# Side-chain replacements in a nanobody against a DUF433 protein

A surface that mixes aromatic rings with acidic and basic side chains poses a chemical problem: a binder must cover the oily parts without stranding charged groups away from water or a partner. The site considered here, on a DUF433 domain-containing protein from Cyanobacteriota, is such a surface.

Target sequence: MKQNDDRTFPEITYVRGASGELVPVLRGTRLRVQTVVTAAQKWGFSPIQIATEYDLSEAQVNEVLAFYAAHSQEIDASIAAEQIIEAANV

Starting nanobody (VHH): EVQLVESGGGLVQAGGSLRLSCAASGFTFSKHHMGWYRQAPGKQRVVVASIFKTGITIYPDSVKGRFTISRDNAKNTVYLQMNSLKPEDTAVYYCAKVDQYNPALRHWGQGTQVTVSS

In silico complex, binder last:
């Protein structure tokens, strides 16, 4: 229902995460939207800094931030859930 | 194969200093975010310092001002300078390679024990 093939955000797609839930990522990468949002909000990185750190274009970063503005409840929940356990993968 | 080898741990008196080193191999070191984590007995492994590939650093409040992470891309080495050590800093310290796309995915070294006596 909320899943459209060609929605407003062509650079964003969903992939299955470790728990089987669909997680929004940049198309062609495994970079999660929540990773970019955390860099912007928690660490205060500018779009240019995020682009440099993650090897993205500024256009890609701006689209992720626009996607976040439209999906903030979903992304905020994912960020909060991730803070509980981060040591499981080696 | 990714290999991370920590060294420099030991026993130190409260108020003292230690410098940890982490030799990295098996990946393009200069393109990855790196971190230092610690795990006290019975507790979860938690971040104590992160360094991004451009050299930007991030610290939790518990160590800010006391710990300094740095990297030497020519030597594929990450350092943790720990000053003003406290007994609550006692833990096994792990170097980590942080996945480029998902920072919850990390490769760990074997760890080095740091014990701070009062």
């Amino acid at each position: 229902m909320k899943q459209n093939d060609d929605r407003t955000f062509p650079e964003i797609t969903y992939v299955r995460g470790a728990s089987g839930e669909l997680v929004p990522v940049l198309r062609g990468t495994r970079l999660r939207v929540q990773t970019v949002v955390t860099a912007a909000q928690k660490w205060g990185f500018s779009p240019i800094q995020i682009a440099t750190e993650y090897d993205l274009s500024e256009a890609q970063v701006n689209e992720v931030l626009a996607f976040y503005a439209a999906h903030s409840q979903e992304i905020d929940a994912s960020i909060a859930a991730e803070q509980i356990i981060e040591a499981a993968n080696v | 194969e990714v290999q991370l080898v920590e060294s420099g741990g030991g026993l130190v008196q409260a108020g003292g200093s230690l410098r940890l080193s982490c030799a990295a191999s098996g990946f393009t070191f200069s393109k990855h975010h790196m971190g230092w984590y610690r795990q006290a007995p019975g507790k979860q492994r938690v971040v104590v310092a992160s360094i991004f590939k451009t050299g930007i650093t991030i610290y939790p409040d518990s160590v800010k001002g006391r710990f300094t992470i740095s990297r030497d891309n020519a030597k594929n080495t990450v350092y943790l300078q720990m000053n003003s050590l406290k007994p609550e800093d006692t833990a096994v310290y792990y170097c980590a390679k942080v996945d480029q796309y998902n920072p919850a995915l990390r490769h760990w070294g074997q760890g080095t024990q740091v014990t701070v006596s009062s």

All structures and binding effects here are computed predictions, with no experimental measurement behind them.

Initially, the binder's CDR2 loop lies against target Trp43, Phe45 and the stretch from Thr52 to Asp55, while CDR3 reaches the region around target Arg30. Each variant is built on the template, meaning the best design so far, and compared with it.

## L105I + R106Y

The CDR3 pair L105I + R106Y leaves predicted binding about the same, so the template stays. Binder position 105 has no steady contact with either side chain. Tyr106 gives up arginine's salt bridge to target Glu86 and only grazes Ala88. The pose shifts and binder Gln100 settles against target Tyr54, which may offset the loss.

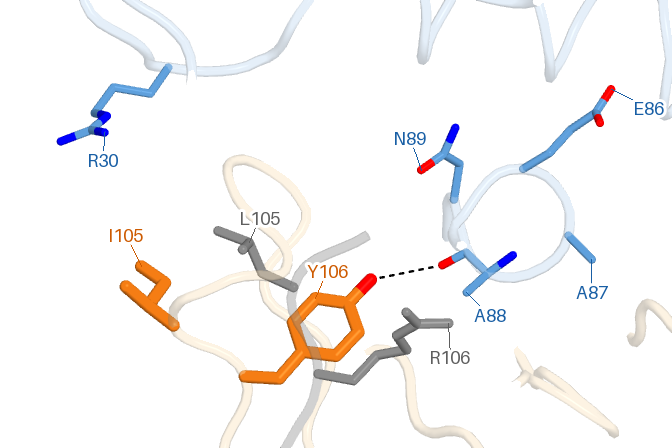
R106Y + L105I near target Arg30, Glu86 and Ala88, with old side chains gray, new ones orange and target residues blue. Throughout, dashed lines are the polar contacts of just the one model drawn; a bond that most other predictions lack is treated as absent in the text.

## H33L + P103N

H33L + P103N performs much like the template in silico and is not kept. In CDR1, Leu33 loses histidine's packing against target Tyr54. In CDR3, Asn103 trades proline's contact with target Thr35 for glancing ones. Binder Tyr101 gains a backbone hydrogen bond to target Thr35 while binder Lys53 loses its bond to target Thr52, so gains and losses may cancel.

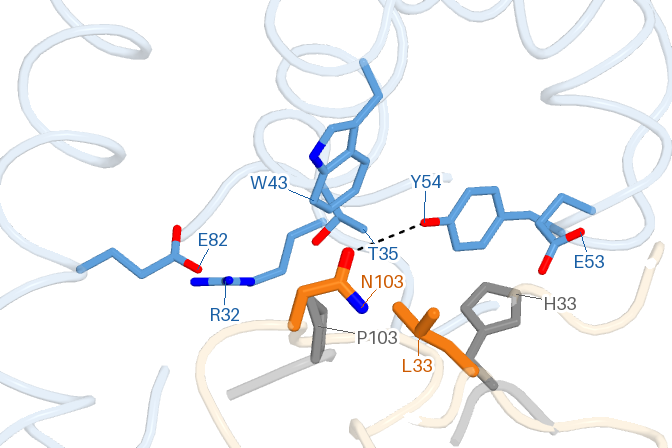
P103N + H33L with target Arg32, Thr35, Trp43 and Tyr54.

## D99Q + N102Q

Predicted binding is essentially unchanged by D99Q + N102Q, and neither CDR3 replacement is retained. Position 99 has no stable contact before or after. The longer Gln102 rests against target Arg30 instead of hydrogen bonding to Arg32, apparently an even exchange.

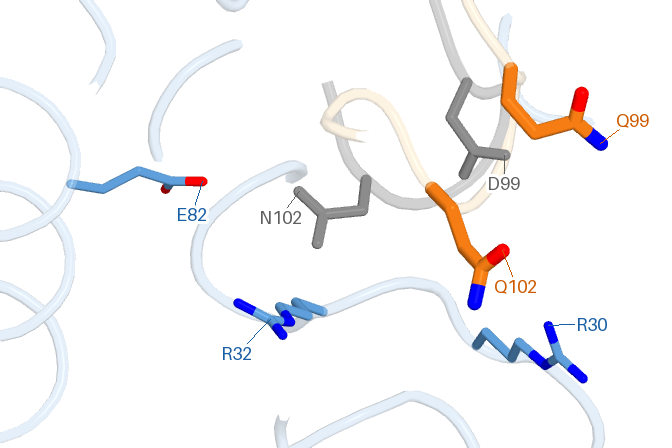
N102Q + D99Q with target Arg30, Arg32 and Glu82.

## T54N

T54N, in CDR2, is predicted to diminish binding and is dropped. Binder Thr54 both packs against target Glu53 and hydrogen bonds to it. The variant cannot be placed reliably, so its contacts are unknown, but threonine's compact, hydroxyl-bearing shape may suit this carboxylate better.

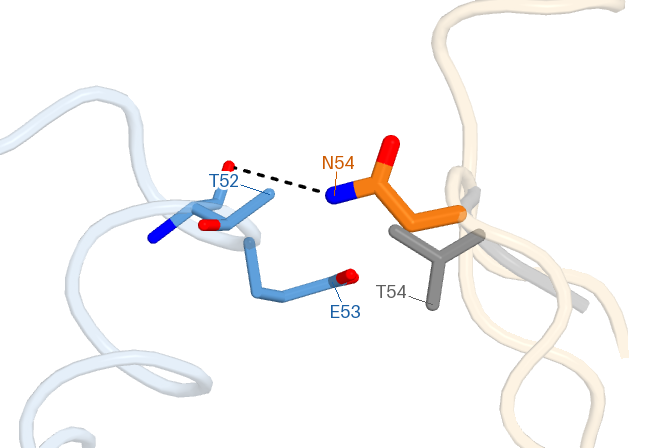
T54N beside target Thr52 and Glu53.

## Q100K

Q100K outperforms the template in silico and takes its place. In CDR3, Gln100 offers target Asp55 a hydrogen bond, whereas Lys100 forms a salt bridge with it and packs against both Asp55 and Tyr54. Lysine plausibly suits the spot because its charged tip complements the acid while its hydrocarbon stem lies along the ring.

The pose also shifts. Binder His33 and Tyr101 gain hydrogen bonds to the backbone of target Glu53 and Asp55, respectively, and binder Phe52 meets target Tyr54, although Tyr101 leaves target Arg30.

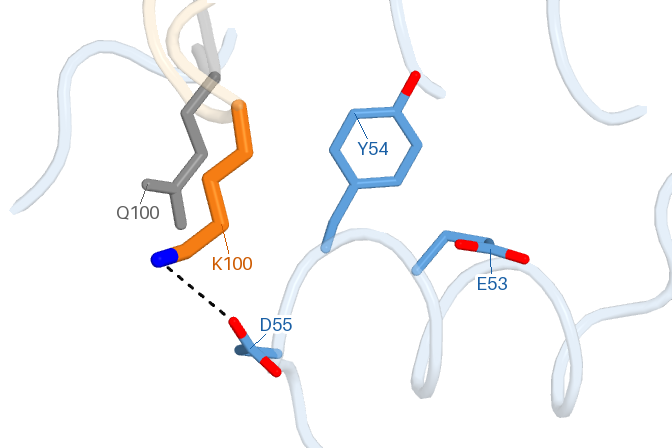
Q100K with target Glu53, Tyr54 and Asp55.

## I56L

The CDR2 replacement I56L is predicted to boost binding and is carried forward. Ile56 contacts target Phe45, and Leu56 keeps that contact while also reaching Gln49 and Glu53. Moving the branch one carbon outward seems to improve the fit without adding bulk, even though binder Tyr101 loses its bond to the backbone of target Asp55.

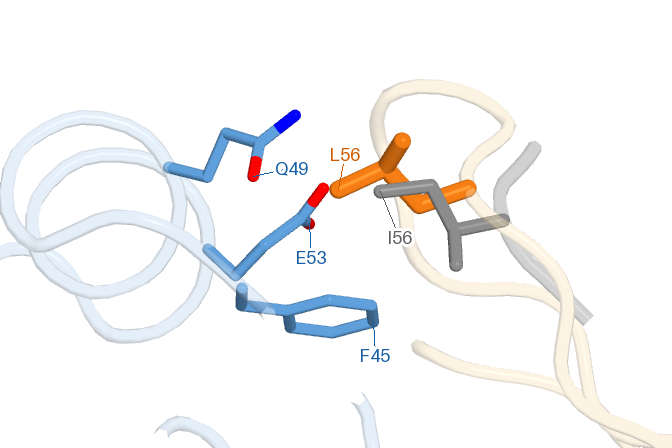
I56L with target Phe45, Gln49 and Glu53.

## F52Y + K53Y

With F52Y + K53Y in CDR2, the variant underperforms by a wide margin in silico and is discarded. Tyr52 hydrogen bonds to target Tyr54 where phenylalanine packs against it, and Tyr53 turns lysine's salt bridge with target Asp55 into a hydrogen bond. Binder His33 and Thr54 lose backbone-mediated bonds to target Glu53, though Lys100 and Tyr101 gain contacts nearby. Lost charge pairing and added bulk are both plausible causes, and this variant cannot separate them.

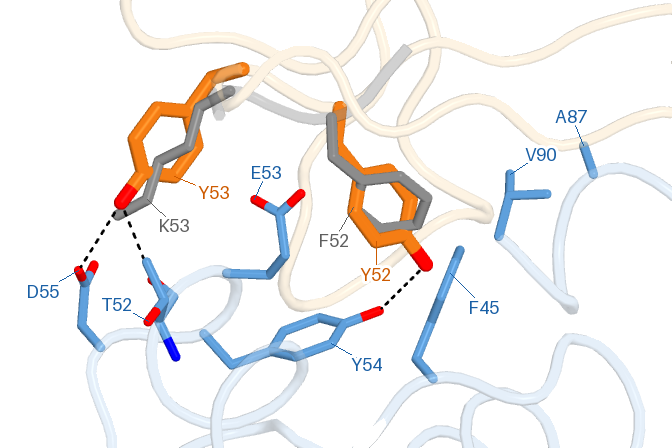
F52Y + K53Y with target Phe45, Glu53, Tyr54 and Asp55.

## I58T + P103L

I58T + P103L is predicted to diminish binding, so the template stands. In CDR2, Thr58 keeps isoleucine's contacts with target Trp43 and Phe45. In CDR3, Leu103 lies against target Glu86, whereas proline only brushes Ala88. The contacts do not clearly explain the decline, although removing proline may loosen the loop.

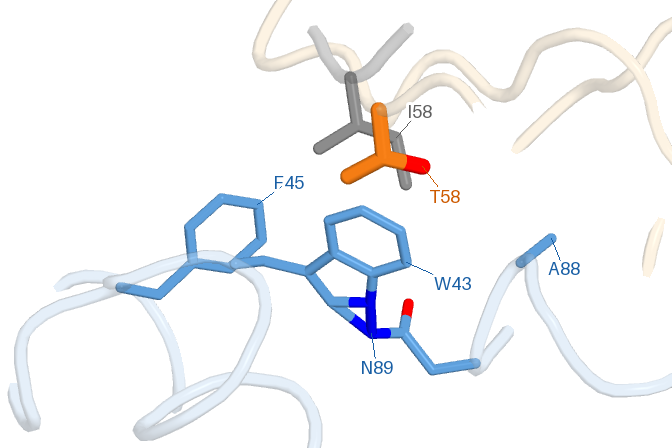
I58T with target Trp43, Phe45, Ala88 and Asn89.

## H33T + I58M

Combining H33T + I58M sharply diminishes predicted binding, and the pair is set aside. Thr33 scarcely reaches target Glu53, losing histidine's bond to that backbone and its packing against Tyr54. Met58 holds target Trp43 but not Phe45. Binder Leu56 also slips off target Glu53, and new contacts elsewhere, including framework Arg45 against target Val90, apparently do not compensate. Either replacement could be responsible.

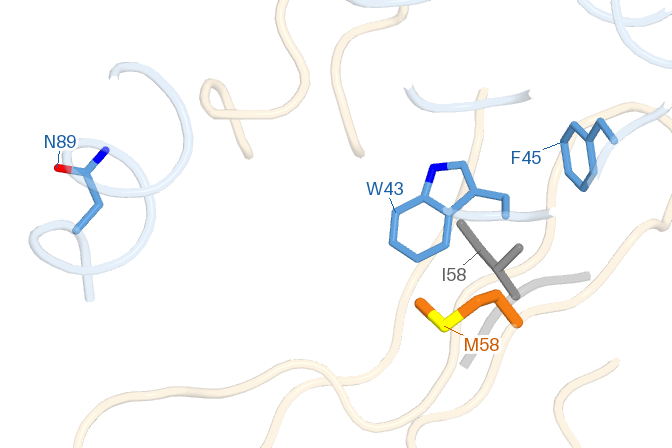
I58M with target Trp43, Phe45 and Asn89.

## L56Y

L56Y underperforms severely in silico, and leucine stays. Tyr56 retains contact with target Phe45 but not Gln49 or Glu53. The backbones of binder Lys53 and Thr54 lose their hydrogen bonds to target Glu53, and binder Tyr101 leaves target Leu31. The large ring probably displaces CDR2 from its seat.

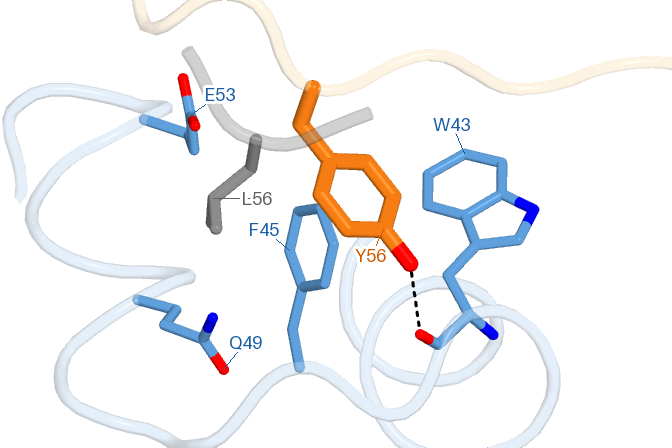
L56Y with target Trp43, Phe45, Gln49 and Glu53.

## R106I

R106I makes no appreciable difference to predicted binding and is not adopted. In this template, binder Arg106 only skims target Asn89, and Ile106 has no lasting contact, so there seems to be little to lose.

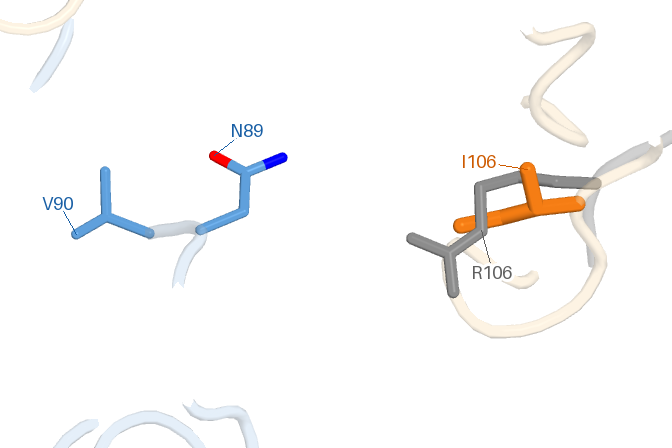
R106I near target Asn89 and Val90.

## F52M + L56Y

F52M + L56Y is predicted to diminish binding greatly and is not kept. Met52 preserves phenylalanine's contacts and adds target Val90. Tyr56 bonds to the backbone of target Trp43 but again loses Gln49 and Glu53, and the CDR2 backbone bonds to Glu53 again disappear. Since L56Y alone causes a large decline, methionine need not be at fault, but it offers no rescue.

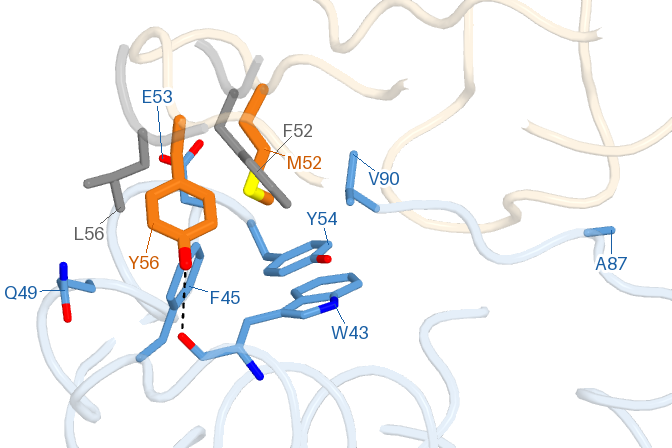
F52M + L56Y with target Trp43, Phe45, Glu53, Tyr54 and Val90.

## L56F

The L56F variant underperforms in silico, leaving the template in place. Like tyrosine, Phe56 touches target Phe45, misses Gln49 and Glu53, and costs binder Lys53 and Thr54 their backbone bonds to Glu53. Because phenylalanine lacks the hydroxyl, the ring itself looks like a poor fit, with tyrosine's extra length perhaps aggravating it.

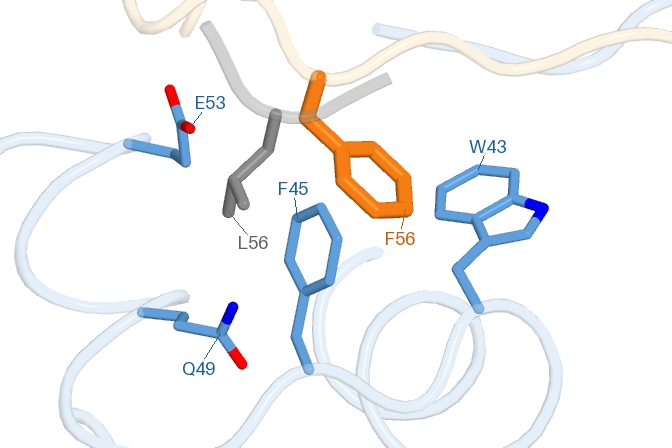
L56F with target Trp43, Phe45, Gln49 and Glu53.

## H32S + N102D

Together, H32S + N102D are predicted to boost binding, and this variant becomes the template. Position 32, in CDR1, makes no steady contact in either form. Asn102 has none in this template, and Asp102 only just reaches target Arg30. An acid near that arginine may be electrostatically favorable, but such sparse contacts neither explain the gain nor assign it to one replacement.

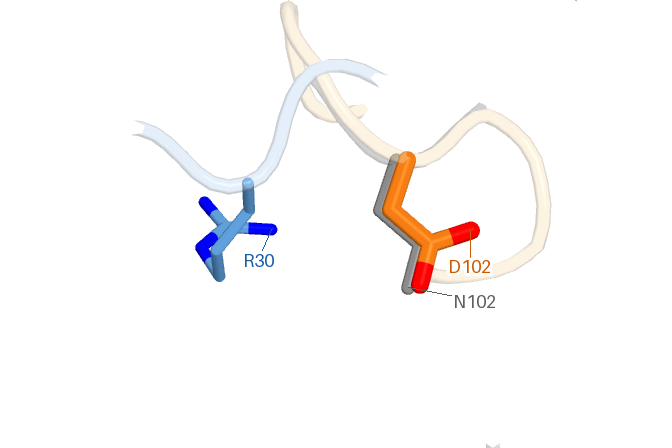
N102D near target Arg30.

## I58L + Y101F

I58L + Y101F underperforms in silico and is dropped. Leu58 contacts target Trp43, as isoleucine does in this template. Phe101 keeps target Arg30 and Leu31 but loses tyrosine's contacts with Thr29 and Tyr54. This suggests a role for the hydroxyl's extra reach, although an effect of Leu58 cannot be excluded.

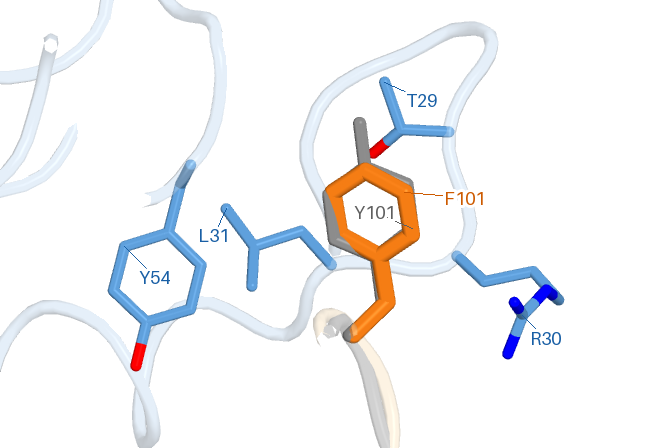
Y101F with target Thr29, Arg30, Leu31 and Tyr54.

## I58T + A104R

I58T + A104R outperforms the template in silico, and both replacements are kept. Thr58 touches target Phe45 as well as Trp43. In CDR3, where Ala104 has no steady contact, Arg104 lies against target Arg32 and Glu82, and the acid may temper the repulsion between the arginines. Binder framework residue Gln44 also gains a hydrogen bond to the backbone of target Ala87. I58T appears in both a losing and a winning pair, on different templates, so its own effect is unresolved.

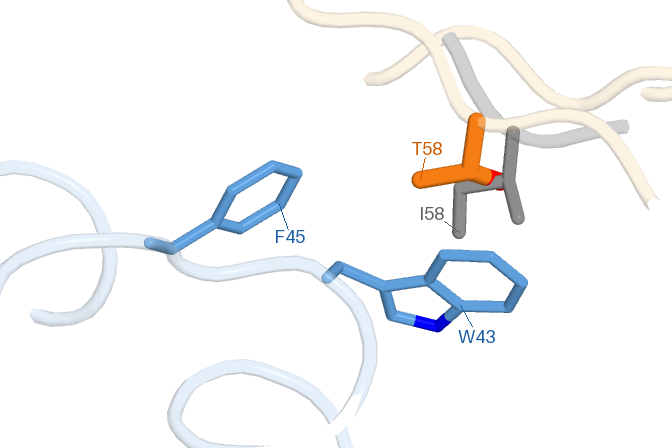
I58T with target Trp43 and Phe45.

## H32S + I56L + I58T + Q100K + N102D + A104R

The best design carries these six replacements. It far outperforms the starting nanobody in silico, and its interface is modelled with confidence.

Final sequence: EVQLVESGGGLVQAGGSLRLSCAASGFTFSKSHMGWYRQAPGKQRVVVASIFKTGLTTYPDSVKGRFTISRDNAKNTVYLQMNSLKPEDTAVYYCAKVDKYDPRLRHWGQGTQVTVSS

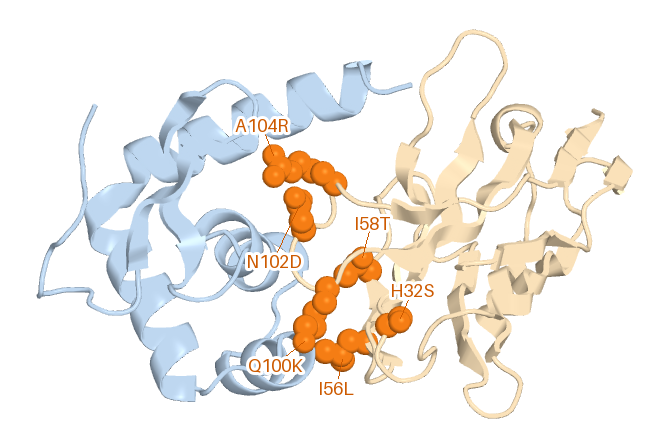
The final complex, with the target pale blue, the binder pale orange and side chains that differ from the start as orange spheres.

## What this target wants from a binder

The predictions favor an interface centered on target Glu53, Tyr54 and Asp55. Binder Lys53 and Lys100 pair with Asp55, Thr54 and the CDR2 backbone hydrogen bond to Glu53, and His33 and Phe52 pack against Tyr54. The clearest evidence, from single replacements, supports lysine at 100, leucine at 56 and threonine over asparagine at 54.

Around this core, the favored design sets Thr58 against target Trp43 and Phe45, and Tyr101 against target Arg30 and Leu31. Binder Asp99 and Arg106 form salt bridges with target Arg30 and Glu86, though both tolerate replacement in earlier templates. Ser32, Thr58, Asp102 and Arg104 are supported only as members of pairs.

Above all, the predictions disfavor an aromatic ring at binder position 56. They also count against tyrosines at 52 and 53 together, and more generally against changes that cost CDR2 its backbone hydrogen bonds to target Glu53.